An aspartate sat amid the alanines and leucines of one helix of the target, the ribonuclease VapC from Actinomycetes, placing a charge in an otherwise largely nonpolar patch. The binder was a 121-residue nanobody. All structures and binding effects described here were computed, and would need to be confirmed by experiment.

Target: MIVIDASAVVDLLVSTGKISTVVAKRIDVEDTVFAPVHFDYEVAKVIRRLFLSQKIDRVRADAAMDALPLLPIARFELLDLLPRVWSLRDNAFTGDALYLALAEKFGCPLVTTDSKLSNTPGHHAVIEYLTA

Starting nanobody: QVQLVESGGRLVQTGGSLRLSCAASGDLSGSLFLGWFRQAPGKEREFVAAILWRSDNTYYADSVAGRFTISRDNAKNTVALQMNSLKPEDTAIYYCAAGLQAFNLDLIDYWGQGTQVTVSS

Predicted structure:
């Protein structure tokens, strides 16, 4: 069981580098992968930015957005996480705190490719930072 | 566990048409895209077309857009590539493929054996 963040899933969906294979293998060994539901918004925001800055073309952006709802990732509602998110308010952006709170709640690793999230203090989540 | 079997490759004249078929069997639940790559002699495999097979959304390389059409037969787990206005540059071995991305060869989990398409001048 793992929690996964938007950075790892963006890398899975659009990266042509080895990081996409690293993320794919990490997901493949898990029976259950979770994300808080704001995850979908965050992925869409990054894909849009990559397209508008011409880092990916329209075909790749469209394919990534179409694939996102089909990934084997279970979404978790946010309201039950808010008390813990609020307690983390001094250490983490609210979006990052949702991932940390969910990983703490489930007692499972948070998988990320974002080094900033991996360096966030003040929580009990086990961070699994993936690199190429 | 998953098998992909291509058919339909042959010799055709420039300007002609050809339809390739790919029969998929086994458990495809670990893949999102089914599609076609091609490899000309001395070149790397390149993306041709893909379908997001649970939603029927389609994607094409620029070099084939408007000439090729990928489609799915929902009843038979088959994917077809209709190739029109063929050019000598389309000469290649065409491979059916299934994976998590349509564009990253390292995320293709299953390959067919390939079918030869030759377009004569």

Residues were numbered sequentially along each chain, not by an antibody scheme. The aspartate, target D66, initially formed hydrogen bonds with binder N57 and Y59 in CDR2, the second binding loop. CDR1 lay against the same helix, while CDR3 also reached target residues between L12 and S20. Each trial modified the best design so far, the incumbent.

## Trial 1: A102L and D109N

Neither A102 nor D109, both in the binder's CDR3, had a steady target contact. By the model's reckoning, the variant was a stronger binder than the starting design, and it became the incumbent. L102 only grazed target A63, which binder F103 released, and N109 stayed uninvolved. Binder Q101 and N104 gained hydrogen bonds to the backbone of target L13 and G17, respectively, suggesting that one or both replacements helped seat the loop.

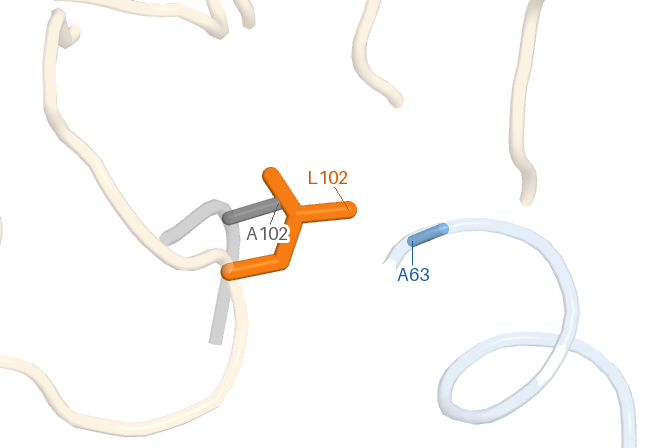
A102L beside target A63, with the old side chain in gray, the new one in orange and the target in blue. Throughout, dashed lines are the polar contacts of just the one model drawn; the text counts only contacts that most of the models share.

## Trial 2: L52I, F103P and N104R

Binder L52 in CDR2 touched target D66 and L70. In CDR3, F103 touched target V59 and R60, and N104 hydrogen-bonded to target S20 and the T16 and G17 backbone. The combination was notable for greatly impairing predicted binding, and was dropped. No reliable complex emerged. Proline may have distorted CDR3, or arginine may have been too long for asparagine's hydrogen bonds.

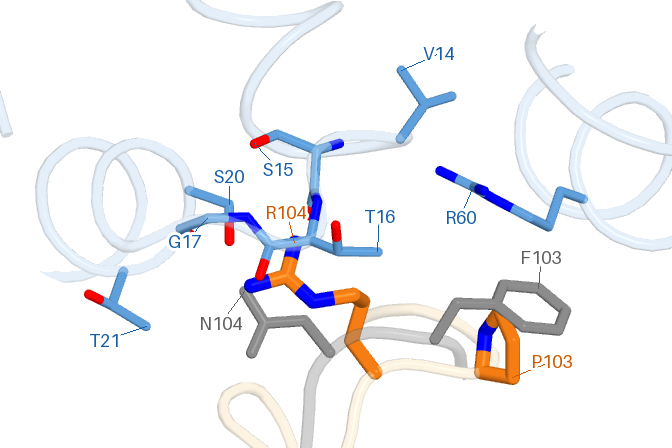
N104R and F103P, overlaid on the incumbent's pose, near target T16, G17, S20 and R60.

## Trial 3: L32V, L52K and D106N

Binder L32 in CDR1 shared target L70 with binder L52, while D106 in CDR3 touched target T21. Against the incumbent, these replacements were predicted to leave a far poorer binder. The variant could not be placed with confidence. Shortening one leucine and exchanging the other for a charged residue plausibly disrupted the nonpolar cover over target L70.

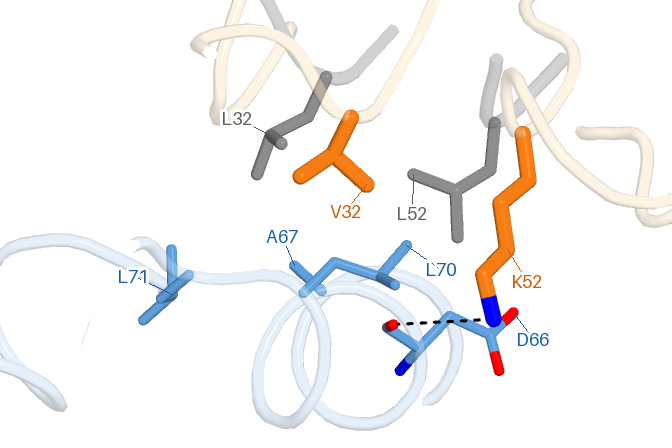
L52K and L32V with target D66, A67, L70 and L71.

## Trial 4: F33W, L52I and Y59A

Binder F33 in CDR1 covered target A63 and A67, and L52 met target D66 and L70. Binder Y59 lay across target V59, D62, A63 and D66, hydrogen-bonding to the last. On the computed evidence, the set was a large loss for binding. Its binding geometry was uncertain, but alanine could supply neither tyrosine's ring nor its hydroxyl, a likely cost.

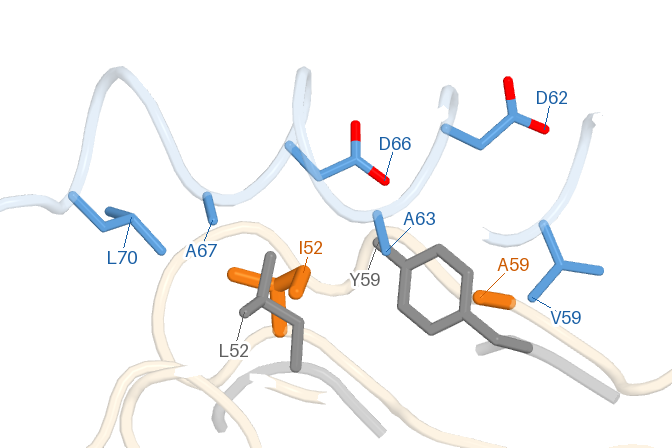
Y59A and L52I with target V59, D62, A63, D66 and L70.

## Trial 5: L52M and Q101W

Binder L52 rested on target D66 and L70. Q101 in CDR3 hydrogen-bonded to the backbone of target L12, L13 and S15, and touched L13 and V14. Introducing the pair lowered predicted affinity, so the incumbent stayed.

Of those bonds, W101 kept only that to target L13. It reached target A63, A64 and A67, while M52 shifted from target L70 to A67 and binder F33 lost its contacts. The new side chains may have displaced F33, outweighing hydrogen bonds gained elsewhere.

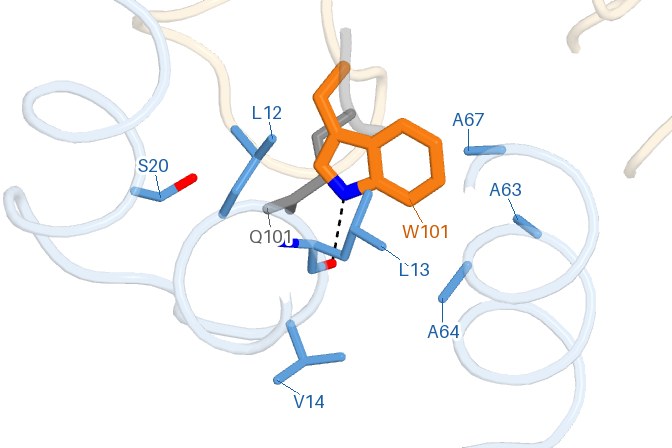
Q101W with target L12, L13, V14, A63, A64 and A67.

## Trial 6: N57R and F103Y

Binder N57 hydrogen-bonded to target D66, and F103 leaned on target V59 and R60. By the model's reckoning, the variant bound about as well as the incumbent, which was retained. R57 formed a salt bridge with target D66, Y103 kept only target R60, and binder Q101 lost its bond to target L13. Gains and losses may have cancelled.

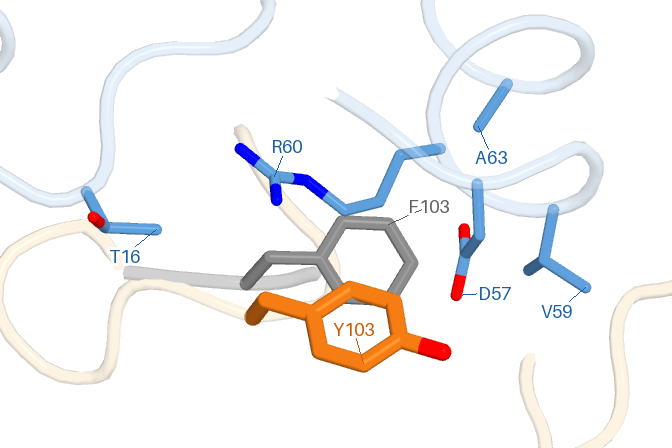
F103Y with target T16, V59, R60 and A63.

## Trial 7: L32W, Y59R and F103V

Binder L32 touched target L70, Y59 spanned the target helix from V59 to D66, and F103 met target V59 and R60. These replacements merited attention because they severely impaired modelled binding. No dependable pose was found. Removing the aromatic rings at binder positions 59 and 103 may have sacrificed packing, and tryptophan may have crowded target L70.

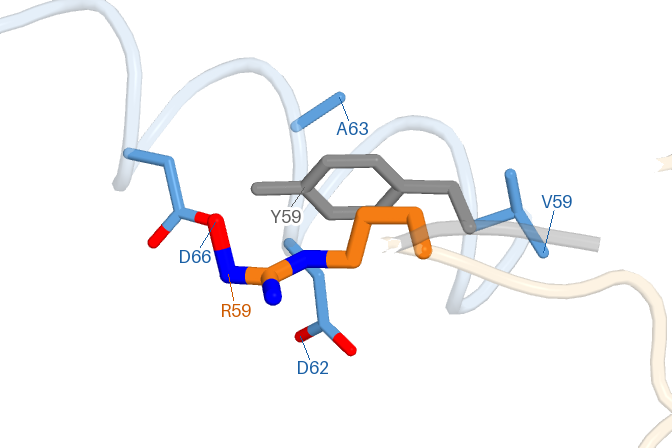
Y59R with target V59, D62, A63 and D66.

## Trial 8: L32V, F33L and F103L

Binder L32 contacted target L70, F33 covered target A63 and A67, and F103 touched target V59 and R60. Relative to the incumbent, the variant was predicted to bind far more poorly. V32 moved to target D66 and A67, L33 made no steady contact, and L103 kept only target R60. Binder L52 also lost target L70. The smaller side chains, though still hydrophobic, apparently lacked the necessary reach.

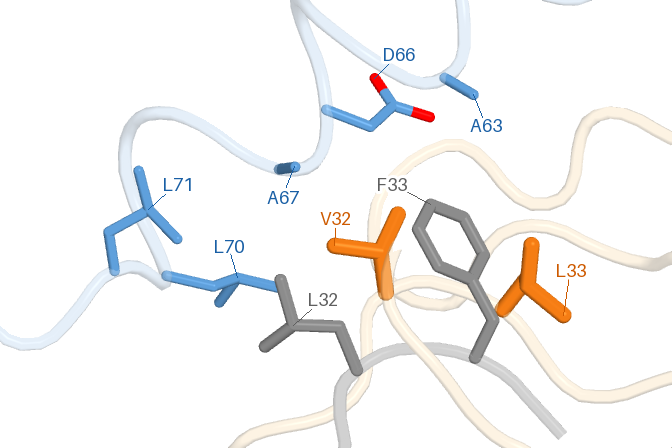
L32V and F33L with target A63, D66, A67 and L70.

## Trial 9: L32G, F33N and L107K

Binder L32 and F33 together covered target A63, A67 and L70, while L107 in CDR3 rested on target S20 and T21. In the calculations, this was a heavy loss for binding. With no trustworthy placement, the cause was uncertain, but glycine and asparagine would have stripped much of the nonpolar surface from CDR1.

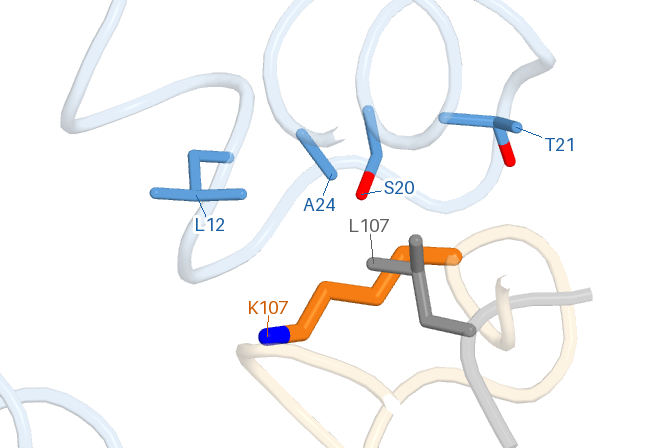
L107K with target L12, S20, T21 and A24.

## Trial 10: Y59K and L107Q

Binder Y59 lay along the target helix and bonded to D66, and binder L107 touched target S20 and T21. Introducing these replacements sharply lowered expected affinity. The complex was not confidently modelled. Lysine could in principle pair with target D66, but its flexible chain was probably a poor substitute for a flat ring, and glutamine may have weakened packing further.

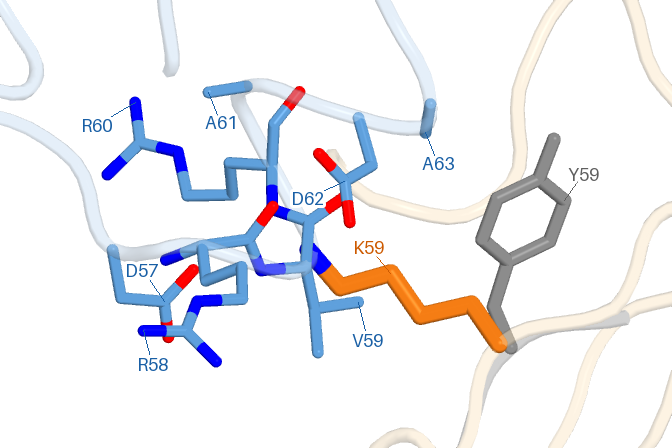
Y59K, overlaid on the incumbent's pose, near target V59, D62 and A63.

## Trial 11: L52M, Y59R and L100I

Binder L52 touched target D66 and L70, Y59 spanned target V59 to D66, and L100 in CDR3 grazed target A24. The model rated the variant a much weaker binder than the incumbent. R59 formed a salt bridge with target D66 but lost target V59 and A63, while I100 reached target L12. As in trial 5, M52 lost target L70 and binder F33 disengaged. The charge pair apparently could not repay the lost packing.

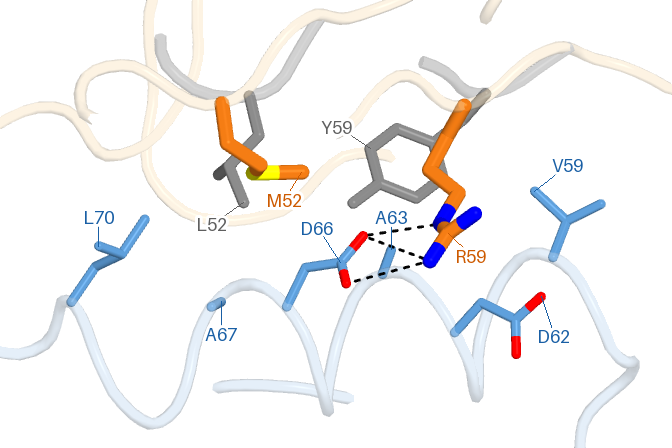
Y59R and L52M with target D62, A63, D66 and L70.

## Trial 12: Y59W and L107D

Binder Y59 hydrogen-bonded to target D66 while covering nearby helix residues, and L107 lay against target S20 and T21. The pair was of interest because it greatly impaired computed binding. No credible arrangement resulted. Tryptophan lacked tyrosine's hydroxyl, and aspartate put a charge where leucine had packed, so either could have contributed.

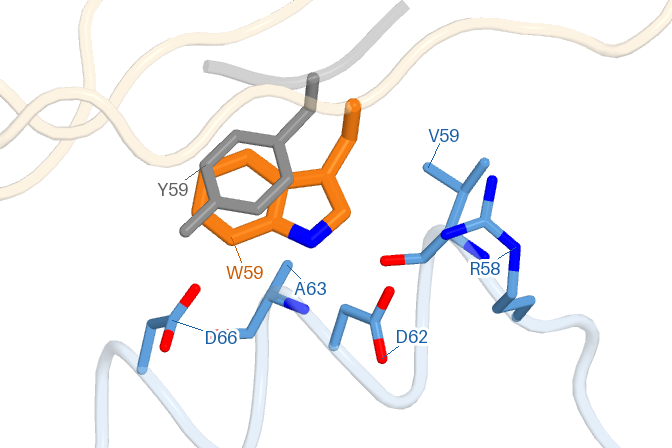
Y59W with target V59, D62, A63 and D66.

## Trial 13: W53V, R54K and D56T

Of these binder CDR2 residues, only R54 steadily touched the target, at L70. Against the incumbent, the replacements were predicted to yield a better binder, and all were carried forward. K54 still met target L70, presumably through its aliphatic stem, while V53 and T56 made no lasting contact. The contacts did not explain the gain.

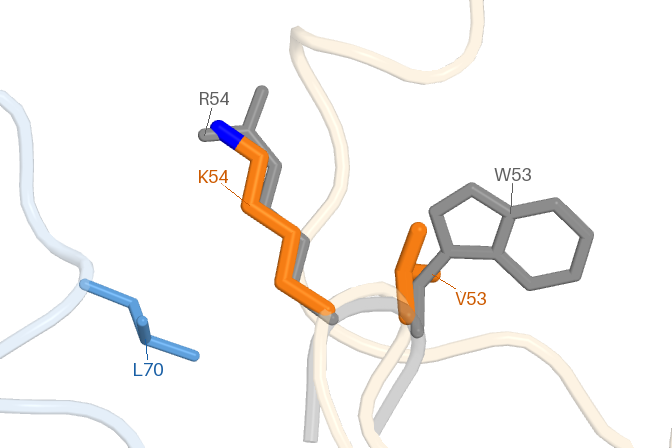
R54K and W53V with target L70.

## Trial 14: L34V and S55G

Neither binder L34 in CDR1 nor S55 in CDR2 consistently contacted the target. As modelled, the pair was a gain for binding, and the variant became the incumbent. The new residues also lacked steady contacts, but binder L32 now reached target L71. A small adjustment of the loops may have extended the hydrophobic contact.

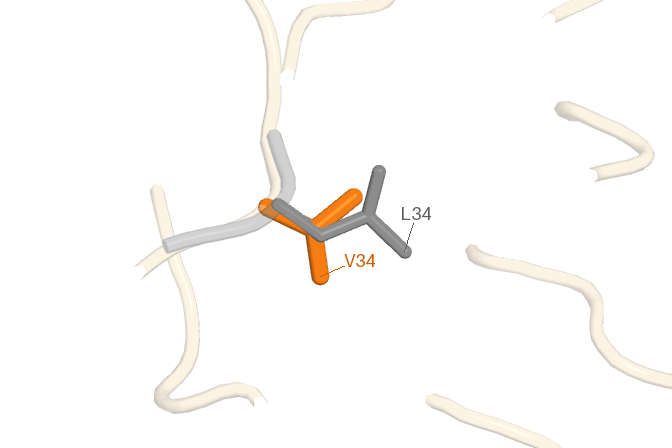
L34V, with no target residue close enough to be drawn.

## Trial 15: Y59A and L102N

Binder Y59 now covered target D62, A63 and D66, retaining its hydrogen bond, and L102 rested on target A63. Introducing both replacements greatly reduced predicted affinity. The nanobody could not be positioned reliably. Both changes removed nonpolar surface from around target A63, which probably contributed.

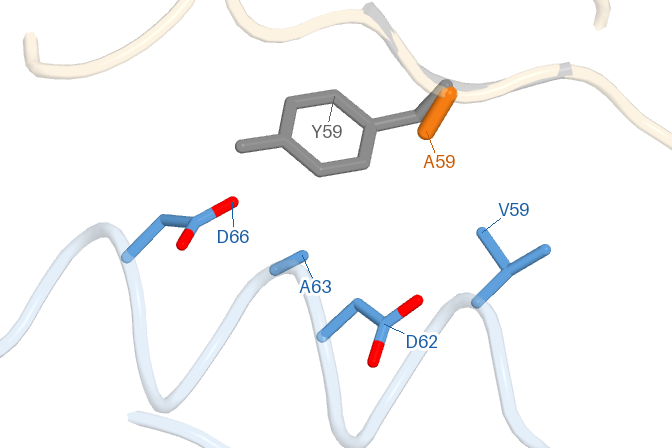
Y59A, overlaid on the incumbent's pose, near target V59, D62, A63 and D66.

## Trial 16: F33Y and Y59S

Binder F33 sat on target A63 and A67, and Y59 on target D62, A63 and D66. By the model's estimate, the variant bound far more weakly than the incumbent. Y33 preserved its packing and added a hydrogen bond to the backbone of target A63, whereas S59 merely brushed that residue. This pointed to Y59S as the likelier cause, although it was not tested alone.

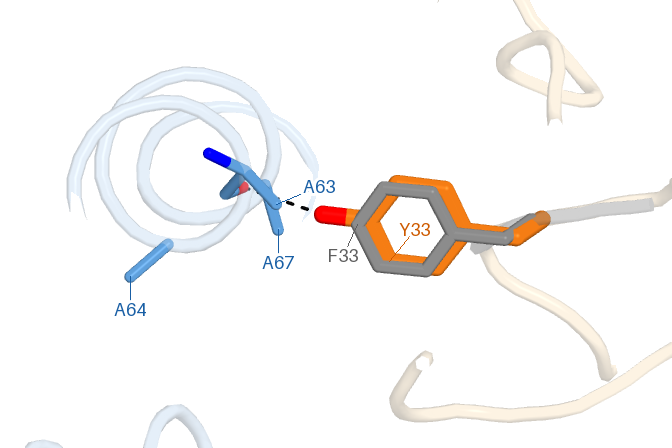
F33Y with target A63, A64 and A67.

## Trial 17: L32E, L52F and L102A

Binder L32 touched target L70 and L71, L52 met target D66 and L70, and L102 met target A63. The set was noteworthy for a steep fall in predicted binding. No well-defined complex was obtained. A charge beside the target leucines, a bulkier ring and reduced cover over target A63 were all plausible causes.

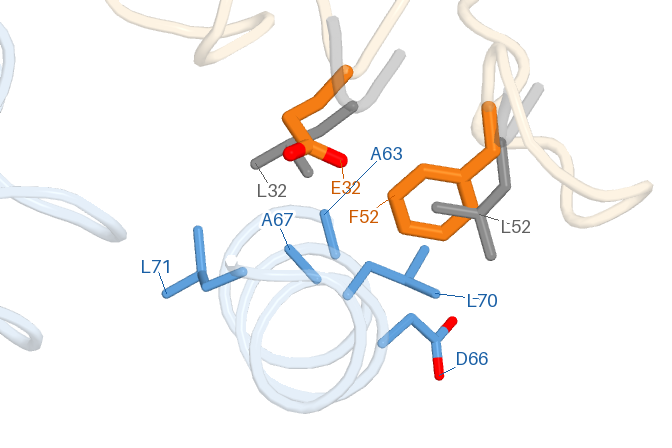
L52F and L32E with target D66, A67, L70 and L71.

## Trial 18: F33W, Y59W and L102I

Binder F33, Y59 and L102 converged on target A63, with F33 also touching target A67 and Y59 bonding to target D66. Compared with the incumbent, the variant was predicted to be a far poorer binder. W59 lay along the helix without the hydrogen bond, W33 lost target A67, and I102 disengaged. Binder L52 also lost target D66. Larger rings seemingly fitted this surface less well.

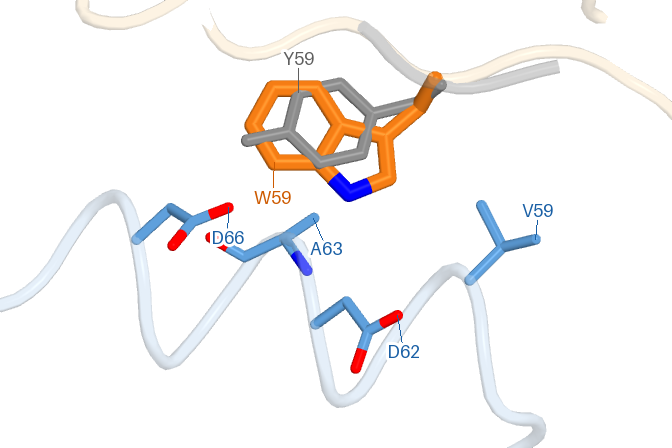
Y59W with target V59, D62, A63 and D66.

## The resulting design and the target's preferences

The best design came from trial 14 and carried L34V, W53V, R54K, S55G, D56T, A102L and D109N. It was predicted to bind far better than the starting nanobody, with a confidently modelled interface.

Final nanobody: QVQLVESGGRLVQTGGSLRLSCAASGDLSGSLFVGWFRQAPGKEREFVAAILVKGTNTYYADSVAGRFTISRDNAKNTVALQMNSLKPEDTAIYYCAAGLQLFNLDLINYWGQGTQVTVSS

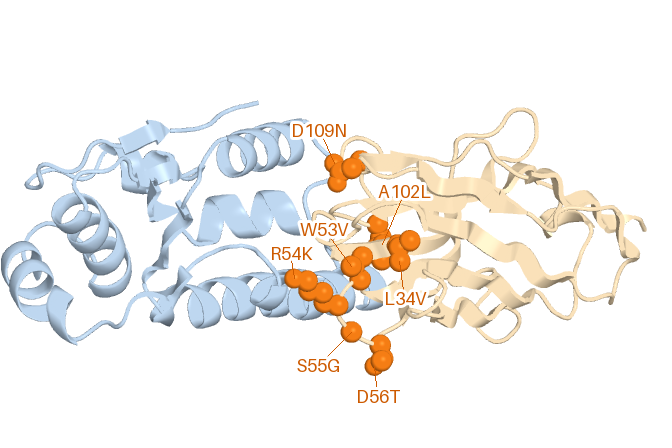
The final complex, with the target in pale blue, the binder in pale orange and side chains differing from the start as orange spheres.

The predictions favored close nonpolar cover of target A63, A67, L70 and L71, supplied by binder leucines at 32, 52 and 102 and phenylalanine at 33. At target D66 they favored hydrogen bonds from binder N57 and Y59, whose ring also lay along the helix. In CDR3, they favored the amides of Q101 and N104 for bonding to the target backbone, an aromatic ring at 103 beside target R60, and leucine at 107 against target S20 and T21.

Every variant lacking binder Y59 fared far worse, even with a salt bridge in its place. The predictions also argued against shrinking, substantially enlarging or charging the hydrophobic contact residues, although replacements always came in groups and individual effects remained inferences. They favored keeping these contacts and varying neighboring loop positions that touched the target little or not at all.